Client: The target is the DUF732 domain-containing protein from Mycobacterium fragae, possibly just one domain of it: MVAGIWLAPIAHADPQDQPFLSFLAEHNVGGDANTAIRAAHIACAQFTDGLPTSTVEAIVARQVPAVGGDRYWIMAGARQFYCPN

The starting minibinder is: MSVASMSREELERRLREAARAVVEELMRTDPAYARKYSREEASRILEEAAEEIVRHEDDATLRRILRHLLSSRNPKADATVFLMEYQSVRNRAR

A model of the two together, with the target as the first chain:
Amino acid sequence: MVAGIWLAPIAHADPQDQPFLSFLAEHNVGGDANTAIRAAHIACAQFTDGLPTSTVEAIVARQVPAVGGDRYWIMAGARQFYCPN
Amino acid sequence: MSVASMSREELERRLREAARAVVEELMRTDPAYARKYSREEASRILEEAAEEIVRHEDDATLRRILRHLLSSRNPKADATVFLMEYQSVRNRAR
């Protein structure tokens, strides 16, 4: 549950992470938000290095195994919100 | 057969077939995915993505996507491609 701590003046979106986390929630991706964000940045580093999607997927699966079957949505979100290209 | 010579109808059929094949292979080869999703859920997600892509993208885009899918031997990469293209379509619909 999002508590009332998201007050209107403070509730302006976290410009970096809120759109990504909302995207994950929309697609029923749960688990630890910090872990998902870390996995997204790992994916983006590899995409930016020009690695093919199959290689990026294997790296995320190995380096952040906790995201498990959610890694496909996390990679899609990473491309959308952190490394658009 | 070359993707460049495929008709729009052939591109659409091939993309829908690819989505179904990806689901079958992920359920068989990716235990973490199979624990997260039932076969019915996985089919709905990837087939819906394929349908939205087919419905909204021009021939050039379908050819680009299909070229990537035909060069791939990794269903995990293919699932990611479908989801990235689906998100692109949804963003334009806003």

Consultant: Every structure and binding effect discussed here is computed, not measured.

Client: Binder D30 forms a salt bridge with target R71 and a hydrogen bond to target Y72, which binder Y33 also packs against. With D30→Y/Y33→Q as the only difference, would binding stay the same?

Consultant: No, predicted binding drops sharply, leaving no reliable pose. Losing both the charge pair and an aromatic contact may be responsible.

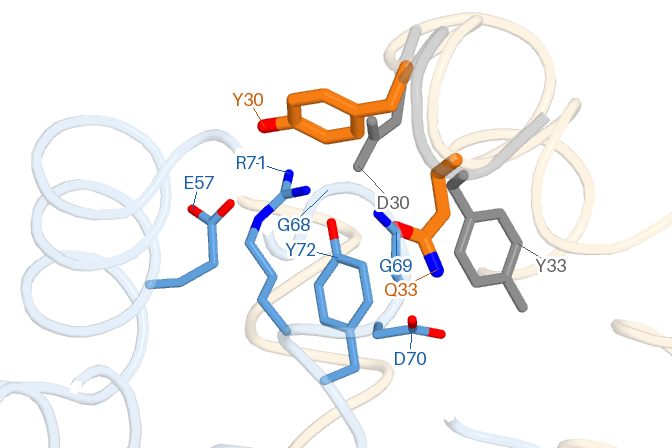
D30→Y/Y33→Q overlaid on the earlier pose near target R71 and Y72, with old side chains gray, new ones orange and target residues blue. Each close-up shows one of several predicted models, with close polar atoms joined by dashes; a bond that most other predictions lack is treated as absent in the text.

Client: Binder R90 pairs with target E26. How does D30→Y/R90→H change predicted affinity?

Consultant: It falls steeply, and the binder's placement is uncertain. Two salt bridges are probably lost together, so neither edit can be blamed alone.

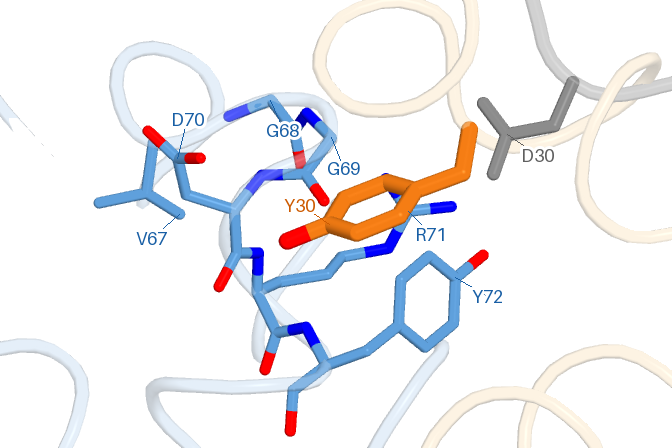
D30→Y overlaid on the earlier pose near target R71 and Y72.

Client: Next is Y33→L/K76→R/A77→N/T80→S. Y33 and K76 contact target Y72, K76 also target E57, A77 target T53 and S54, and T80 target T53 and M75. Tighter, looser or the same?

Consultant: Much looser, by prediction, with no dependable complex. Leucine may cover the tyrosine less well, and asparagine may crowd the space alanine occupied.

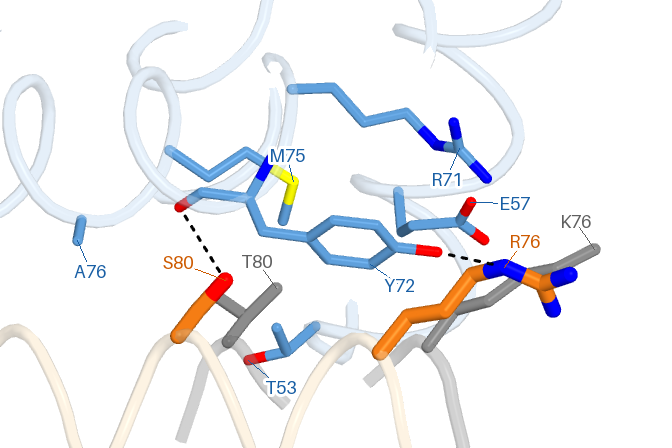
K76→R and T80→S near target T53, E57, Y72 and M75.

Client: Y37→H/I45→L/K76→Q/A77→E changes K76 and A77 again, plus I45, which rests on target W73, and Y37, which grazes target G69, D70 and W73. Does it strengthen binding?

Consultant: No, predicted binding weakens, and no clear pose emerges. Removing a positive charge and adding a negative one near target E57 is plausibly unfavorable.

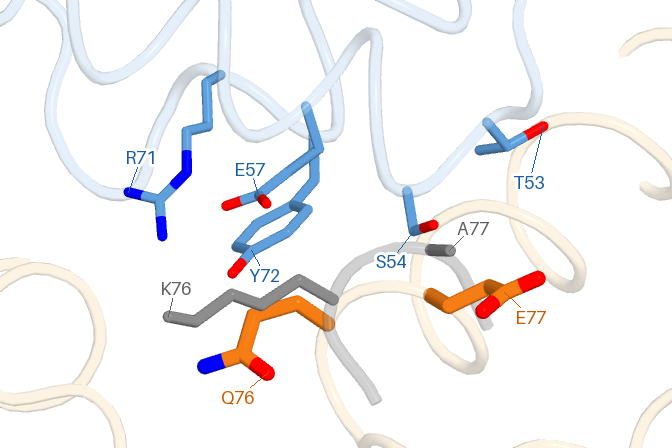
K76→Q and A77→E near target T53, S54 and E57.

Client: Binder L83 lies against target Y72 and W73, Y86 against target W73, and Q87 against target F23 and Q80. Is D30→E/L83→Q/Y86→F/Q87→Y harmful or helpful?

Consultant: Very harmful, apparently: the prediction settles on no arrangement. A polar glutamine against two aromatic rings is one suspect among the four edits.

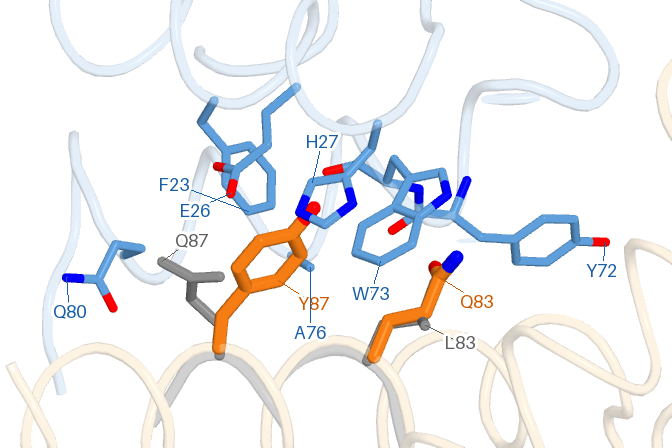
L83→Q and Q87→Y overlaid on the earlier pose near target F23, Y72, W73 and Q80.

Client: If T80→S, at the contact with target T53 and M75, were the only difference, would binding hold?

Consultant: No, predicted binding increases greatly, making this the best design so far. S80 keeps the M75 contact and hydrogen-bonds to the target's Y72 backbone. Binder N74 and A77 now reach target E57, and V81 reaches target T53, while K76 loses its packing. The smaller side chain may let the helix settle differently. Evidently serine can work here, despite the earlier four-edit loss.

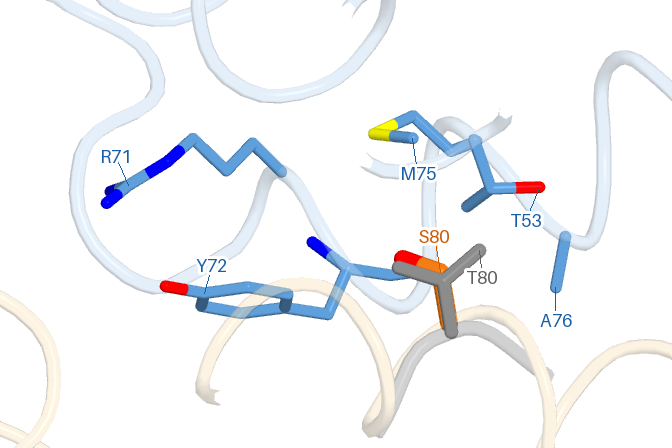
T80→S near target T53, Y72 and M75.

Client: With S80 kept, binder K36 bonds to target D70 and the N28 backbone, N74 to target S54 and E57, Q87 to target H27, and N91 to target Q80. What does K36→R/N74→D/Q87→T/N91→V do to predicted affinity?

Consultant: It rises, and all four edits carry forward. R36 retains both bonds and adds target G69. T87 packs against target F23 and Q80, V91 against Q80, and D74 only brushes target S54. Binder K76 regains its packing and Y86 meets target H27, though S80 loses its hydrogen bond. Compact side chains near target Q80 may outweigh the lost polar contacts, but no edit is isolated.

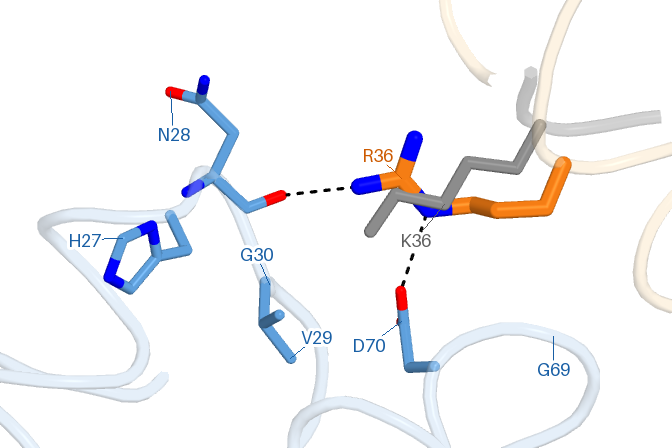
K36→R near target N28, G69 and D70.

Client: What is the verdict on T87→R/V91→N, at those contacts with target F23 and Q80?

Consultant: Far looser in the prediction, with no trustworthy pose. Asparagine served at 91 earlier, so the long, charged arginine beside target F23 is the likelier problem.

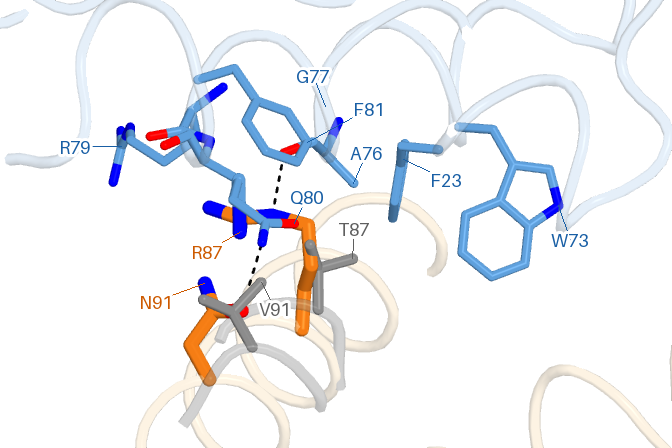
T87→R/V91→N near target F23, R79 and Q80.

Client: D30→F/R36→H replaces the binder's partners for target R71 and D70. Does it bind more strongly than the best design so far?

Consultant: No, computed binding weakens severely, and the geometry is unresolved. Phenylalanine is uncharged and histidine mostly so, which probably removes both salt bridges.

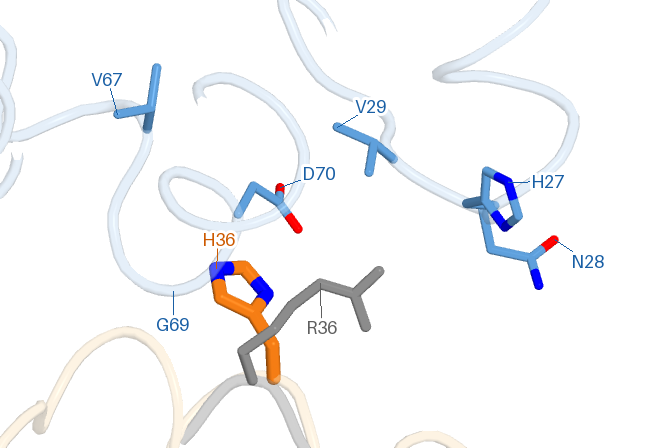
R36→H overlaid on the earlier pose near target N28, G69 and D70.

Client: R36→Y/K76→R/L83→G/M84→F changes residues at target D70, E57 and the Y72–W73 pair, plus M84, which touches target T53, A76 and R79. Harmful or helpful?

Consultant: Strongly harmful, the prediction suggests, with no convincing complex. Glycine removes a hydrophobic side chain and may loosen the helix, while tyrosine cannot supply arginine's charge.

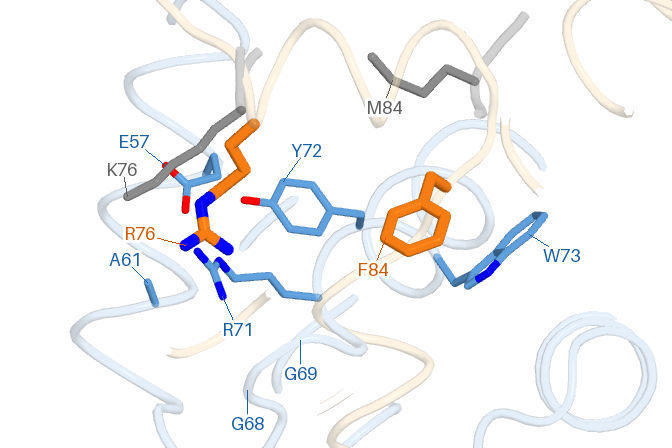
M84→F and K76→R overlaid on the earlier pose near target E57, R71, Y72 and W73.

Client: Binder E48 makes no steady target contact. With E48→R alone, would binding remain the same?

Consultant: Yes, predicted binding is about the same, and the edit is not kept. Arginine makes no lasting contact either, which probably explains why reversing the charge matters so little.

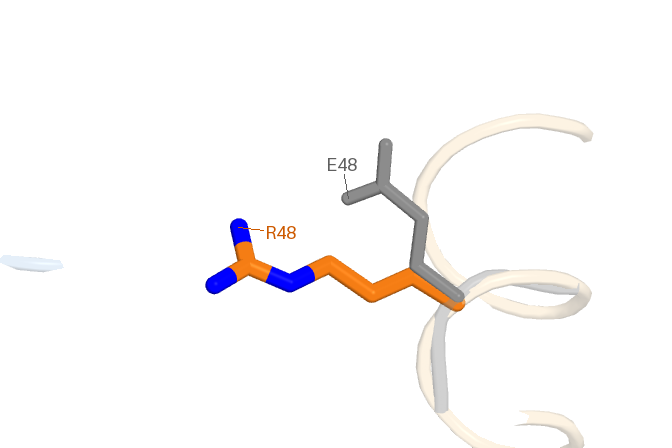
E48→R, with no target residue close enough to draw.

Client: Binder A32 sits against target G68 and A79 against target Y72, Y37 skims target W73, and S80 lightly touches target T53, Y72 and M75. How does predicted affinity respond to A32→S/Y37→L/A79→L/S80→L?

Consultant: It falls a long way, with no well-defined pose. Two leucines replacing small residues beside target Y72 could overfill that space.

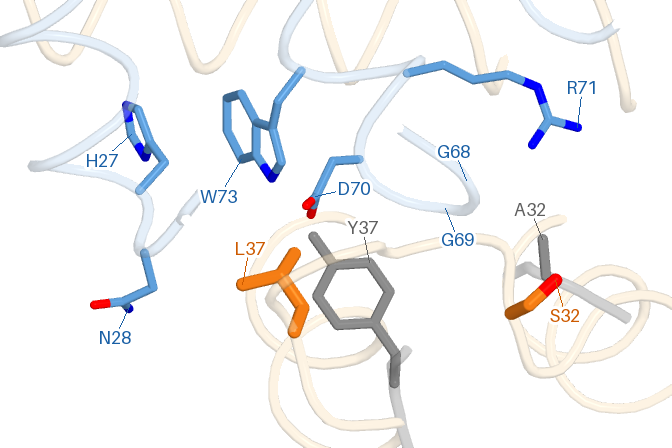
A32→S and Y37→L overlaid on the earlier pose near target G68, D70 and W73.

Client: R36→K/S80→V revisits the partner of target D70 and that light contact at 80. Tighter, looser or the same?

Consultant: Tighter, as modelled, and it becomes the best design so far. K36 keeps the salt bridge but gives up target N28 and G69. V80 packs against target T53, Y72 and M75. Binder A77 gains target T53 as M84 loses it, and D74 moves against target S54, near the like-charged E57. Valine plausibly fills a small nonpolar site without threonine's hydroxyl, though the edits are not separated.

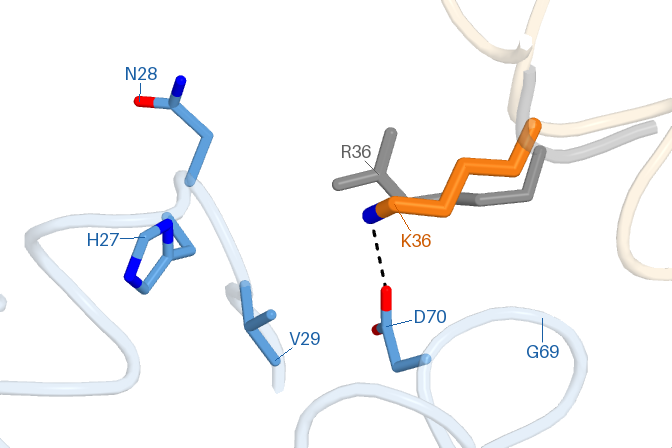
R36→K near target N28, G69 and D70.

Client: D30→L/K36→L/M84→I/S88→L replaces the partners of target R71 and D70, the methionine on target A76 and R79, and a serine grazing target Q80. Does stronger binding result?

Consultant: No, predicted binding is far weaker, and the binder docks differently. L36 lands on target Y72, M75 and A76, while L30, I84 and L88 merely brush target Y72, E57 and A58, respectively. The salt bridges may have been setting the orientation.

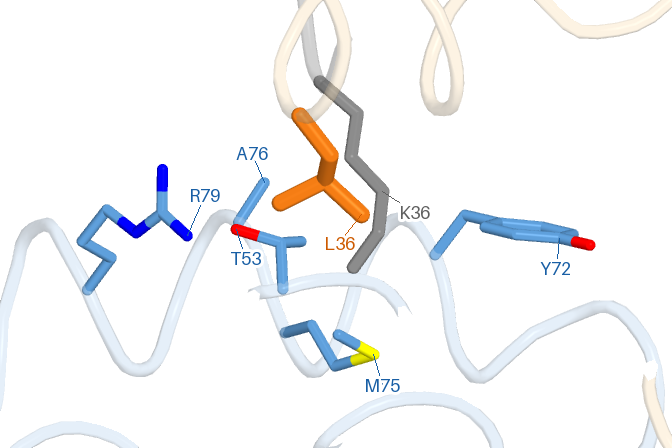
K36→L near target Y72, M75 and A76, with the old binder laid onto the new pose.

Client: Is A32→Q, against target G68, harmful or helpful?

Consultant: Neither, apparently: predicted affinity barely moves, so alanine stays. Glutamine keeps the G68 contact and adds a hydrogen bond to target R71. That bond may do little more than replace bonds to water.

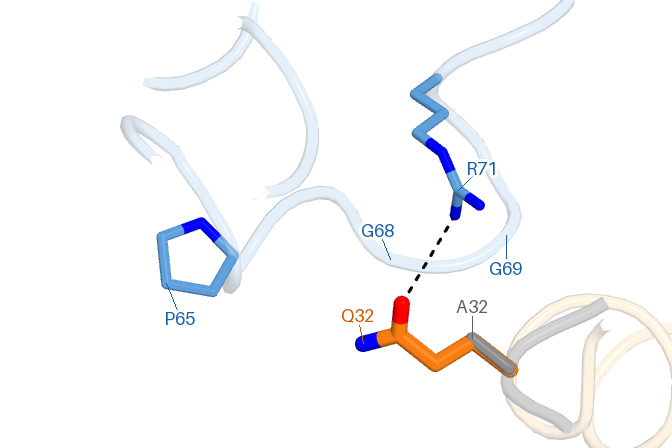
A32→Q near target G68 and R71.

Client: Y33→E/K36→R/D74→T/L83→V alters binder contacts with target Y72, D70, S54 and W73. Would binding be unchanged?

Consultant: No, it is predicted to decrease greatly, and no firm pose appears. Arginine was tolerated at 36 before, so I suspect the reduced hydrophobic cover from E33 and V83.

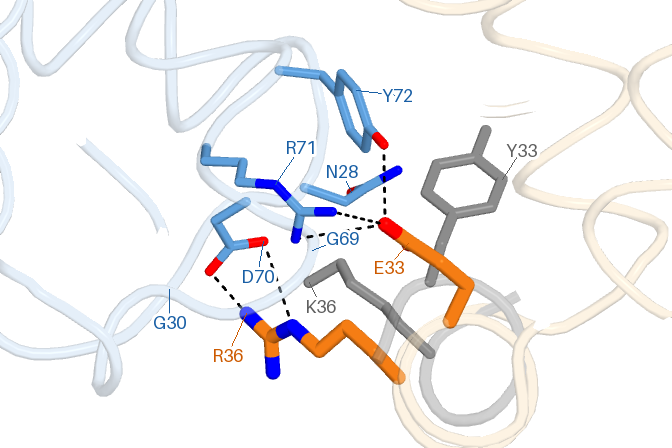
K36→R and Y33→E near target D70, R71 and Y72.

Client: D30, Y33 and L83 all meet target Y72, and Y86 lies against target H27 and W73. What happens to predicted affinity with D30→A/Y33→M/L83→K/Y86→V?

Consultant: It drops heavily, without a credible pose. The candidate removes a salt bridge and two rings and puts a charge at a hydrophobic contact, any of which could contribute.

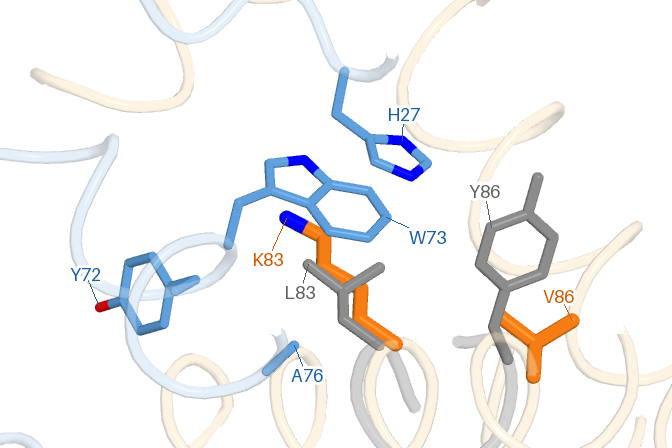
L83→K and Y86→V near target H27, Y72 and W73.

Client: Which design is best overall?

Consultant: The one carrying N74→D/T80→V/Q87→T/N91→V, with lysine restored at 36. Its modelled interface is confident, and its predicted binding is far better than the start's: MSVASMSREELERRLREAARAVVEELMRTDPAYARKYSREEASRILEEAAEEIVRHEDDATLRRILRHLLSSRDPKADAVVFLMEYTSVRVRAR

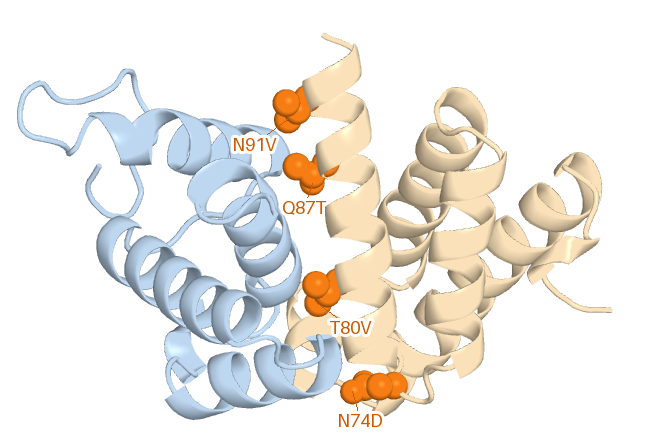
The final complex, with the target pale blue, the binder pale orange and side chains that differ from the start as orange spheres.

Client: What does this target want from a binder?

Consultant: The predictions favor hydrophobic cover over target Y72 and W73, supplied by binder L26, Y33, I45, A79, L83 and Y86. Beside it, they favor aspartate at binder position 30 for target R71, and lysine or arginine at 36 for target D70. Position 80 does best with a small residue such as serine or valine, and compact T87 and V91 suit target F23 and Q80. The best design also keeps K76 against target E57, A77 against target T53 and S54, and M84 against target A76 and R79.

They disfavor losing the salt bridges, putting polar or tiny residues at 83, replacing Y33, and adding bulk at 77, 79, 80 or 87. Those warnings come from combined edits, so the blame at any one position is inferred. Edits at 32 and 48 bring no predicted gain, even when one adds a hydrogen bond.